Nanobody design against a Parvimonas TetR family transcriptional regulator

The target is a TetR family transcriptional regulator from Parvimonas, or possibly one domain of it.

Target sequence: MRNERLPADERKRQIRYCAKDVFIRKGFHNTTMEDVIAESGLSKGGVYRHYKSTTEMMYDLMEDGCDYRYNVVDNFLKEHKDLDKYDIISEIIVEKILADNELLAVYVMFLQEKNYDESLENLYLKLERETLINMRSLLKNMGINFDFIDDRFFSDFINSLILGGEILKAKGNFYKNKENLKDMIKIYFKNLDR

Starting nanobody, numbered sequentially along the chain: QVQLQESGGGLVQAGGSLRLSCAASGSIIEIQAMGWYRQAPGKLRELVAAILGSRLTKYADSVKGRFTISRDNAKNTVYLQMNSLKAEDTAVYYCNADSLPDGKFAEYWGQGTQVTVSS

Modelled complex:
Amino acid sequence: MRNERLPADERKRQIRYCAKDVFIRKGFHNTTMEDVIAESGLSKGGVYRHYKSTTEMMYDLMEDGCDYRYNVVDNFLKEHKDLDKYDIISEIIVEKILADNELLAVYVMFLQEKNYDESLENLYLKLERETLINMRSLLKNMGINFDFIDDRFFSDFINSLILGGEILKAKGNFYKNKENLKDMIKIYFKNLDR
Amino acid sequence: QVQLQESGGGLVQAGGSLRLSCAASGSIIEIQAMGWYRQAPGKLRELVAAILGSRLTKYADSVKGRFTISRDNAKNTVYLQMNSLKAEDTAVYYCNADSLPDGKFAEYWGQGTQVTVSS
């Protein structure tokens, strides 16, 4: 059966979601363009029209993840308008640490791969900045203000916990200690306000 | 350091359209987000629409489907196309921008432009 013709943006999404599945199965380093072509069921030219490398696919998947996180936080804020600001921010961040989804698994691969690829390192810095801006904007719309700074300390701390959750298989232990994690995070934000 | 200049406000009949623009000028390093807020008399300032980071757009529920935000990065200009205007859209519309000079947020506001929707 012939594949249906799709708009270019929808086709790109199809391809990178196939790549996501291959990345999870084989790891990023072991994934080739031919693996993604086979997974997609498209022709070689059909895939190469949209993507020149698996790195470009990872790049777009990380932007998808940033957009996903924005929507998760936006929905949480709509559902919890009556929480105090420290409860809100700690819950949002602990949900990120404890997340168990396929995009988080690819995010962990991305955090490792950026050390070997300048375009991915530049994307990492861009996305960390965008995450800070997005969070500020969402909280500001709720009347919540923090003196956010981009000194990398907090993002490195949280990414260390995300890596530990995946690589050390520590999520179960983190979940059992969820309230301690929230309290640790609240300390950081209370110190920003001083 | 950064100045925001709104234009395009005015009086319009209900069901009509307006296009607001906001140009950022001055000593610009990097504008991370731009958007529009509005404030009617006796009400709190509220978000109308924003472009955050690379291309994520956000709209207030009251304007979804009627308003469209867009950005011309080469001109550091954000636009708000307002269609199917209603009396409740009457407000002063403020341009807003965020940047991160030296890792700290800097927030900028325009002086505002009046939009009045008559029925």
């Amino acid at each position: 059966m012939r594949n249906e013709r799709l708009p270019a943006d929808e086709r790109k999404r199809q391809i990178r979601y196939c790549a996501k599945d291959v990345f999870i199965r084989k790891g990023f380093h072991n994934t080739t363009m031919e693996d993604v072509i086979a997974e997609s069921g498209l022709s070689k030219g059909g895939v190469y029209r949209h993507y020149k490398s698996t790195t470009e696919m990872m790049y777009d998947l990380m932007e998808d993840g940033c957009d996903y996180r924005y929507n998760v936080v936006d929905n949480f804020l709509k559902e919890h308008k009556d929480l105090d600001k420290y409860d809100i921010i700690s819950e949002i961040i602990v949900e990120k640490i404890l997340a168990d989804n396929e995009l988080l698994a690819v995010y962990v691969m991305f955090l490792q791969e950026k050390n070997y690829d300048e375009s991915l390192e530049n994307l990492y810095l861009k996305l960390e900045r965008e995450t800070l801006i997005n969070m500020r904007s969402l909280l500001k719309n709720m009347g919540i203000n923090f003196d956010f700074i981009d000194d990398r300390f907090f993002s490195d701390f949280i990414n260390s916990l995300i890596l530990g959750g995946e690589i050390l298989k520590a999520k179960g232990n983190f979940y059992k200690n969820k309230e301690n994690l929230k309290d640790m995070i609240k300390i950081y934000f209370k110190n920003l306000d001083r | 350091q950064v100045q925001l200049q709104e234009s395009g406000g005015g009086l319009v009949q209900a069901g009509g359209s307006l296009r607001l623009s906001c140009a950022a000028s001055g000593s610009i390093i990097e504008i991370q987000a731009m958007g529009w807020y509005r404030q009617a008399p006796g009400k709190l300032r509220e978000l109308v629409a924003a472009i955050l980071g690379s291309r994520l757009t956000k709209y207030a529920d009251s304007v979804k489907g009627r308003f469209t935000i867009s950005r011309d990065n080469a001109k550091n200009t954000v636009y708000l196309q307002m269609n199917s205007l209603k009396a409740e859209d009457t407000a002063v519309y403020y341009c807003n921008a965020d940047s991160l000079p030296d890792g700290k947020f800097a927030e900028y506001w325009g002086q505002g432009t009046q939009v009045t929707v008559s029925s």

All structures and binding outcomes here are computed predictions, and none comes from an assay.

Step 1. L52→F, applied to CDR2 of the starting nanobody, is predicted to yield a looser binder. The replacement trades a branched aliphatic side chain for a larger, flat aromatic ring. Neither the start nor the variant settles into a reliable position on the target, so no particular contact can be blamed. The starting design stays as the current lead.

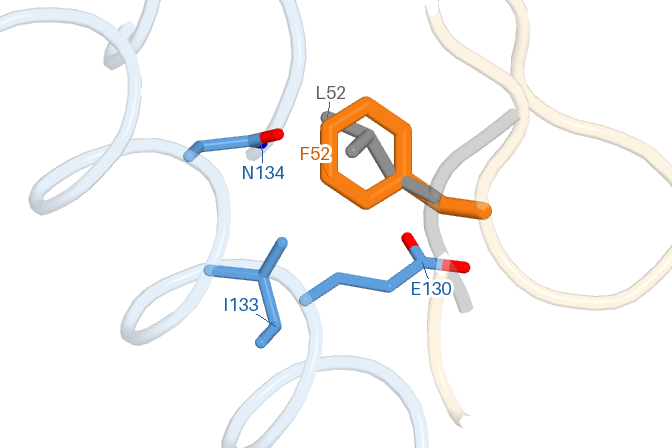
L52→F near target E130, I133 and N134, with the earlier binder laid onto the new pose, the old side chain in gray, the new one in orange and target residues in blue. Only one of the repeated predictions is pictured each time, with dashes for its possible hydrogen bonds; the text counts only contacts that most of the models share.

Step 2. L100→K, in CDR3, is predicted to destabilize the complex. Lysine puts a flexible, positively charged side chain where there was a purely hydrophobic one. That would be costly if the position were buried, but the docking is uncertain with either residue and cannot confirm the idea. The current lead keeps L100.

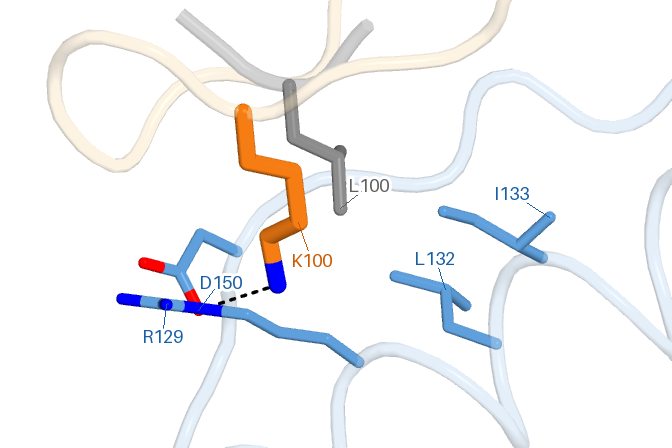
L100→K with target R129, L132, I133 and D150.

Step 3. Modelled binding deteriorates after S54→Q in CDR2. Both residues are neutral and can form hydrogen bonds, though glutamine holds its polar group farther from the backbone. With no dependable placement before or after, it is unclear why the extra reach is unhelpful. The replacement is dropped.

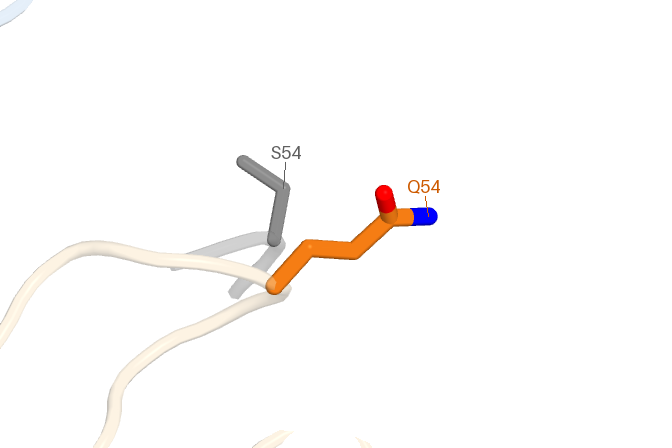
S54→Q with the earlier binder laid onto the new pose and no target residue close enough to draw.

Step 4. L52→S hurts predicted binding. Serine removes most of the hydrophobic bulk at this CDR2 position and adds a hydroxyl. Since the larger phenylalanine also does worse, a medium-sized nonpolar side chain may suit the position, although the binder's orientation is too uncertain to show why. L52 stays.

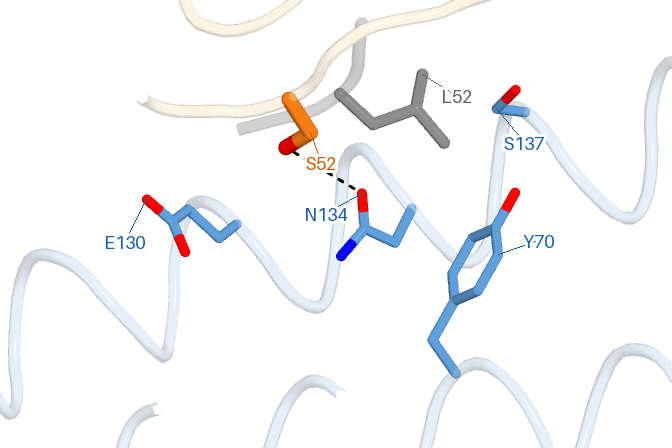
L52→S with target Y70, E130, N134 and S137.

Step 5. For D98→G, in CDR3, the predicted affinity is down. Glycine takes away a negative charge and gives the backbone more freedom. Either change could matter, and the models offer no trustworthy contacts to separate them. The current lead keeps its aspartate.

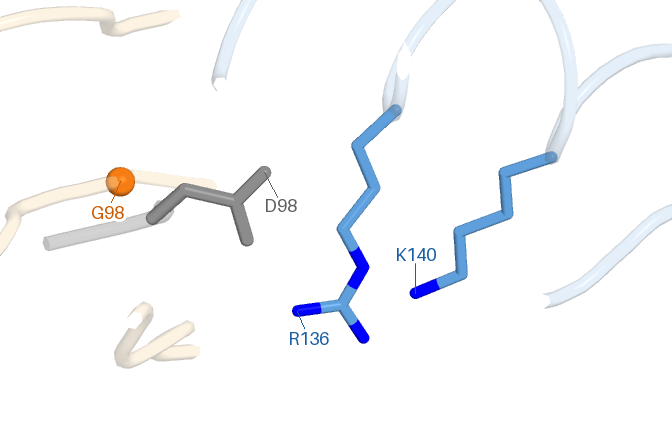
D98→G with target R136 and K140.

Step 6. With A33→D in CDR1 and N96→H in CDR3 made together, binding is expected to decrease relative to the current lead. The first replacement adds charge at a small nonpolar position, and the second swaps an amide for a bulkier ring. Neither is tested alone and the complex remains poorly defined, so the loss belongs to the pair. Both are discarded.

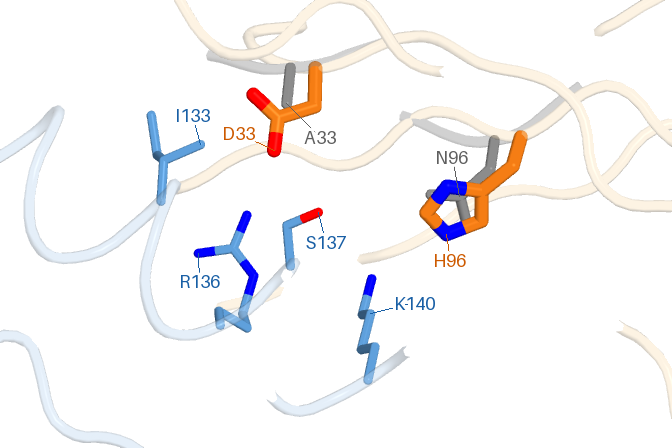
A33→D and N96→H with target I133, R136, S137 and K140.

Step 7. L52→V yields a binder predicted to be about equivalent to the current lead. Valine is shorter than leucine but still branched and aliphatic. Its tolerance, where phenylalanine and serine do worse, suggests that this CDR2 position favors that kind of side chain. The inference rests on outcomes alone, because the docking is still unresolved. With nothing gained, L52 is retained.

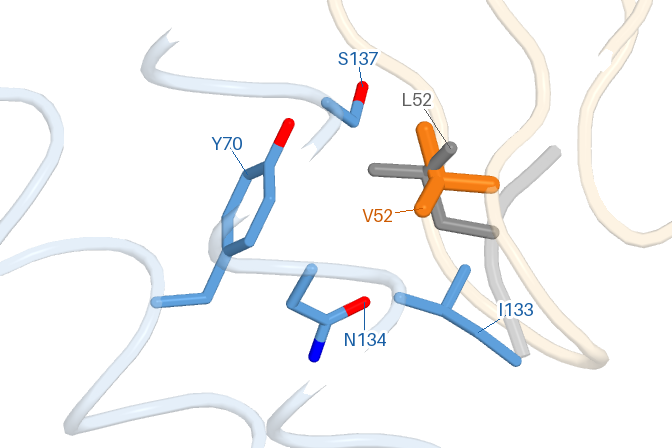
L52→V with target Y70, I133, N134 and S137.

Step 8. E107→D, in CDR3, destabilizes the modelled complex. The negative charge is preserved, but it sits one methylene closer to the backbone. Reach may therefore matter here, though neither model is reliable enough to identify a partner on the target. E107 stays in the current lead.

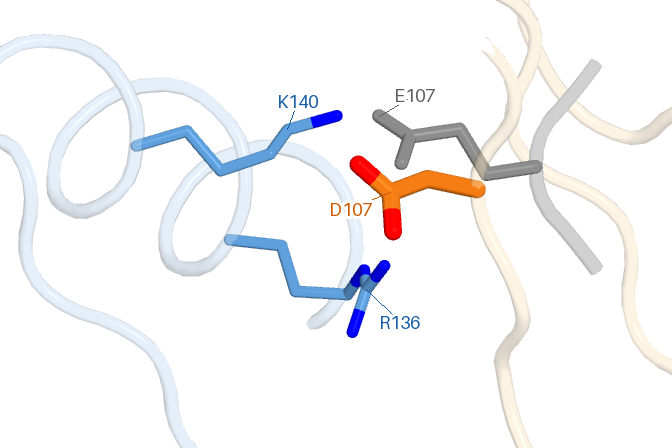
E107→D with target R136 and K140.

Step 9. Predicted binding deteriorates after L52→V and R55→Y, both in CDR2. Valine alone is about neutral in step 7, which points to the tyrosine, or its combination with valine, as the cause. Tyrosine removes a positive charge and adds a rigid ring, but no well-defined interface is available to show the consequences. Neither replacement is kept.

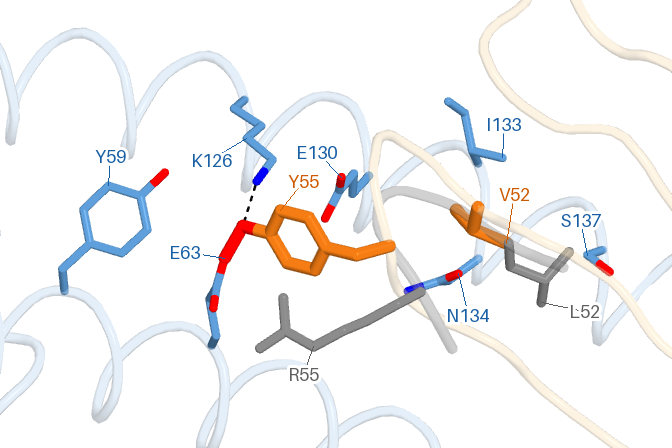
L52→V and R55→Y with target Y59, E63, K126, E130, I133, N134 and S137.

Step 10. F105→D, in CDR3, hurts computed binding. A large hydrophobic ring gives way to a short acid, which is costly to shield from water. A loss of nonpolar packing is plausible, but neither version docks convincingly enough to demonstrate it. The starting design remains the current lead.

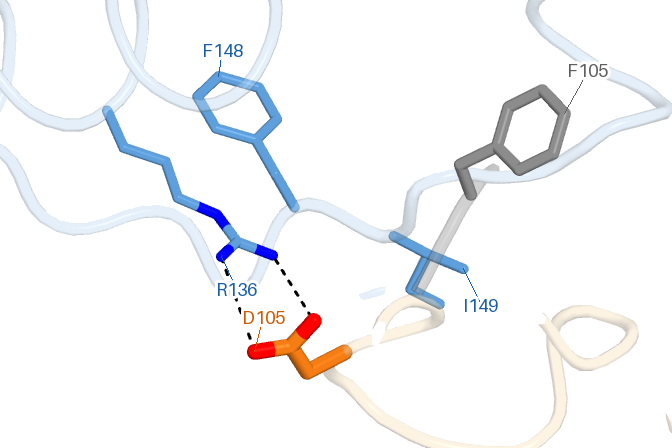
F105→D near target R136, F148 and I149, with the earlier binder laid onto the new pose.

Step 11. For L56→W, in CDR2, the predicted affinity is up. The leucine version has no reliable placement, whereas the variant docks with W56 lying against target C66, D67, Y70 and N134 and forming a hydrogen bond to D67. Tryptophan combines a broad ring surface with an NH donor, which suits a helical patch of both aromatic and acidic residues. It probably helps to anchor a binder that is otherwise poorly positioned. This variant becomes the current lead.

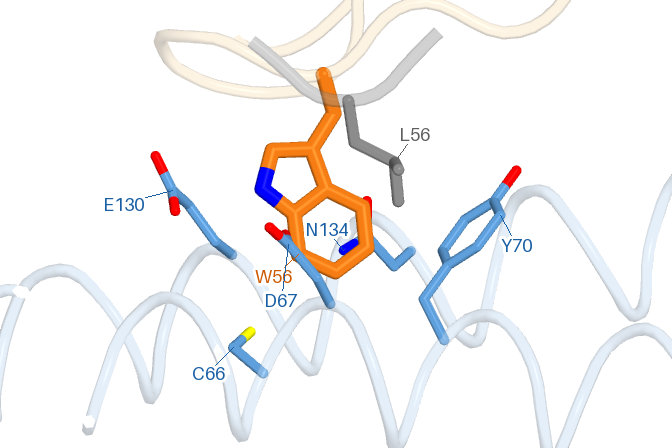
L56→W with target C66, D67, Y70, E130 and N134.

Step 12. With I31→N in CDR1 and F105→I in CDR3, binding is expected to increase greatly. Position 31 makes no consistent target contact with either residue in this comparison. F105 rests against target L132, I133, R136 and F148. The smaller I105 keeps the packing with I133 and R136, and its backbone forms a hydrogen bond with the backbone of target F148. The binder also shifts as a whole: its L52 leaves target S137 for L138, and its S54 loses hydrogen bonding to target E130. Binder R55 gains a salt bridge with target D64, while coming close to the like-charged target R16. A smaller hydrophobic residue may let CDR3 sit closer, but the replacements are not tested separately, so neither can take the credit. Both enter the current lead.

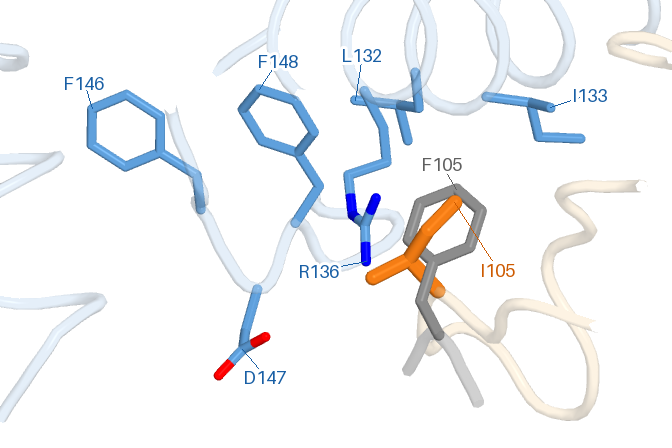
F105→I with target L132, I133, R136, F146, D147 and F148.

Step 13. S54→R, applied to CDR2 of the current lead, is predicted to yield a tighter binder. Serine forms a hydrogen bond with target E63, while arginine makes a salt bridge with target D60. The neighboring binder R55 stops packing against E63. This helical stretch of the target, with D60, E63, D64 and D67, is strongly acidic and suits a long, positively charged side chain. The neutral glutamine of step 3 does worse, which hints that charge matters more than length, although that test uses a different background. R54 is carried forward.

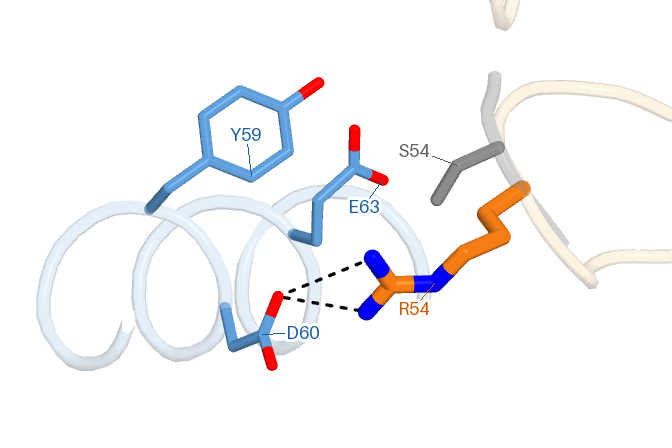
S54→R with target Y59, D60 and E63.

Step 14. R55→N, in CDR2, is predicted to destabilize the complex. Arginine forms salt bridges with target D64 and D67 despite lying near target R16, and the short, neutral asparagine holds no lasting contact. Elsewhere, binder E30 loses its salt bridge with target K126, binder K58 and K64 approach the like-charged target K78, and binder I105 gains packing with target L132. The attraction to the acids appears to outweigh any repulsion from R16. That reading also fits step 9, where tyrosine removes the same charge. R55 stays.

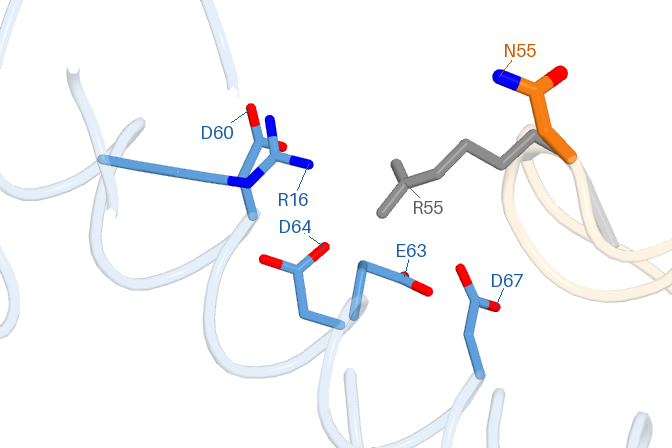
R55→N with target R16, D60, E63, D64 and D67.

Step 15. Modelled binding deteriorates sharply after L52→N in CDR2 and N96→G in CDR3. In the current lead, L52 nestles against target Y70, N134 and L138, and N96 forms a hydrogen bond with target K140. The variant no longer docks reliably. Asparagine at 52 makes a hydrophobic contact polar, echoing the serine of step 4, while glycine at 96 removes the side chain available for hydrogen bonding. Either or both could be responsible, and both are rejected.

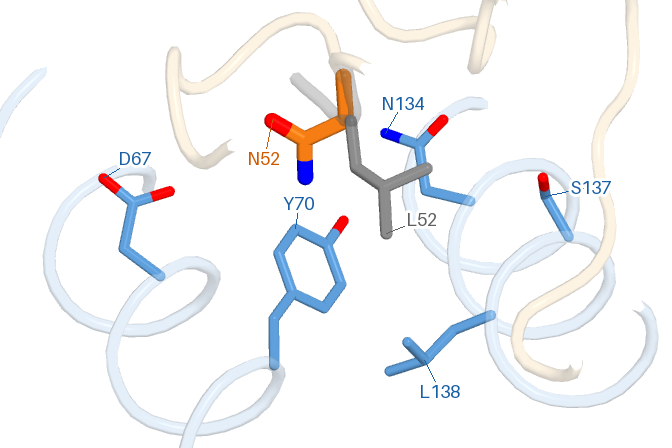
L52→N near target D67, Y70, N134, S137 and L138, with the variant laid onto the earlier design's pose.

Step 16. W56→L, which restores the original CDR2 residue, neither clearly helps nor hurts predicted binding. By now tryptophan covers target D67, Y70, D74 and L138 and forms a hydrogen bond with N71. Leucine retains only the packing with Y70 and D74. Binder R54 moves from target D60 to D67, making a salt bridge and a backbone hydrogen bond, and binder R55 nears the like-charged target R13. The rearrangement may compensate for the smaller side chain, or the interface may now depend less on tryptophan than it does in step 11. The current lead keeps W56.

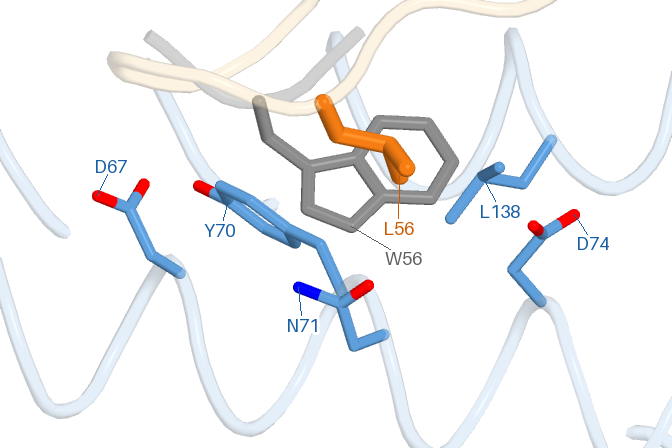
W56→L with target D67, Y70, N71, D74 and L138.

Step 17. For K104→S, in CDR3, the predicted affinity is far down. Lysine only grazes target F148 and I149, yet the serine variant loses its well-defined placement altogether. Such light contact does not explain so large a drop. An effect on the loop's shape or the binder's charge is possible but unproven. K104 is retained.

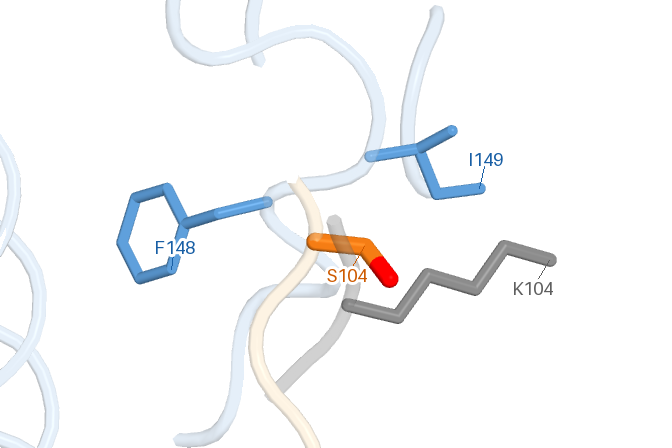
K104→S with target F148 and I149.

The best design overall is the one from step 13, carrying I31→N, S54→R, L56→W and F105→I. It is predicted to bind far better than the start, with a confidently modelled interface.

Final sequence: QVQLQESGGGLVQAGGSLRLSCAASGSIIENQAMGWYRQAPGKLRELVAAILGRRWTKYADSVKGRFTISRDNAKNTVYLQMNSLKAEDTAVYYCNADSLPDGKIAEYWGQGTQVTVSS

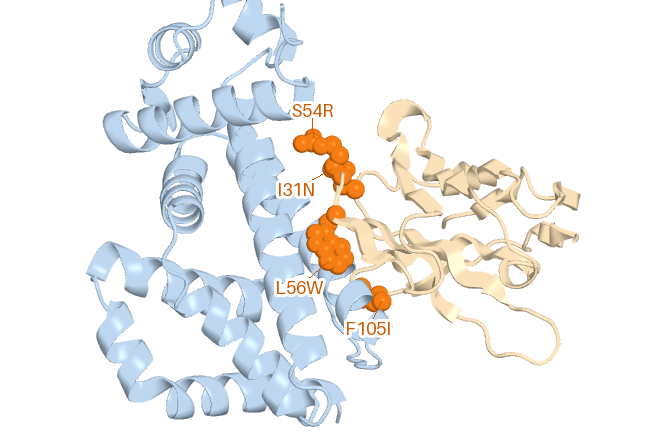
The whole final complex, with the target in pale blue, the binder in pale orange and side chains that differ from the start as orange spheres.

Against this target, the predictions favor a positively charged CDR2 facing the acidic helical surface. Binder R54 pairs with target D60, R55 with D64 and D67, and K58 with D74. Beside them, position 52 favors a branched aliphatic residue, with leucine fitting against target Y70, N134 and L138. Position 56 supplies hydrophobic contact with target Y70, where tryptophan helps early and leucine does about as well in the developed interface.

CDR3 needs acidic and hydrophobic side chains. In the final model, binder D98 pairs with target R136 and K140, E107 also pairs with K140, and N96 forms a hydrogen bond to that lysine. Binder L100 packs against target R129, L132, I133 and D150, and I105 against I133, R136 and F148. Supporting contacts join binder E30 to target K126, N31 to Y59 and N134, framework Y37 and L47 to N141, and the backbone of G103 to that of target D150.

The predictions argue most directly against removing the charge at binder position 55 or replacing K104 with serine, although the latter result is unexplained. They also disfavor polar or aromatic residues at 52, lysine at 100, aspartate at 105, removing the acid at 98 and shortening the one at 107. Those warnings rest mainly on poorly docked models, so the reasons for them remain tentative.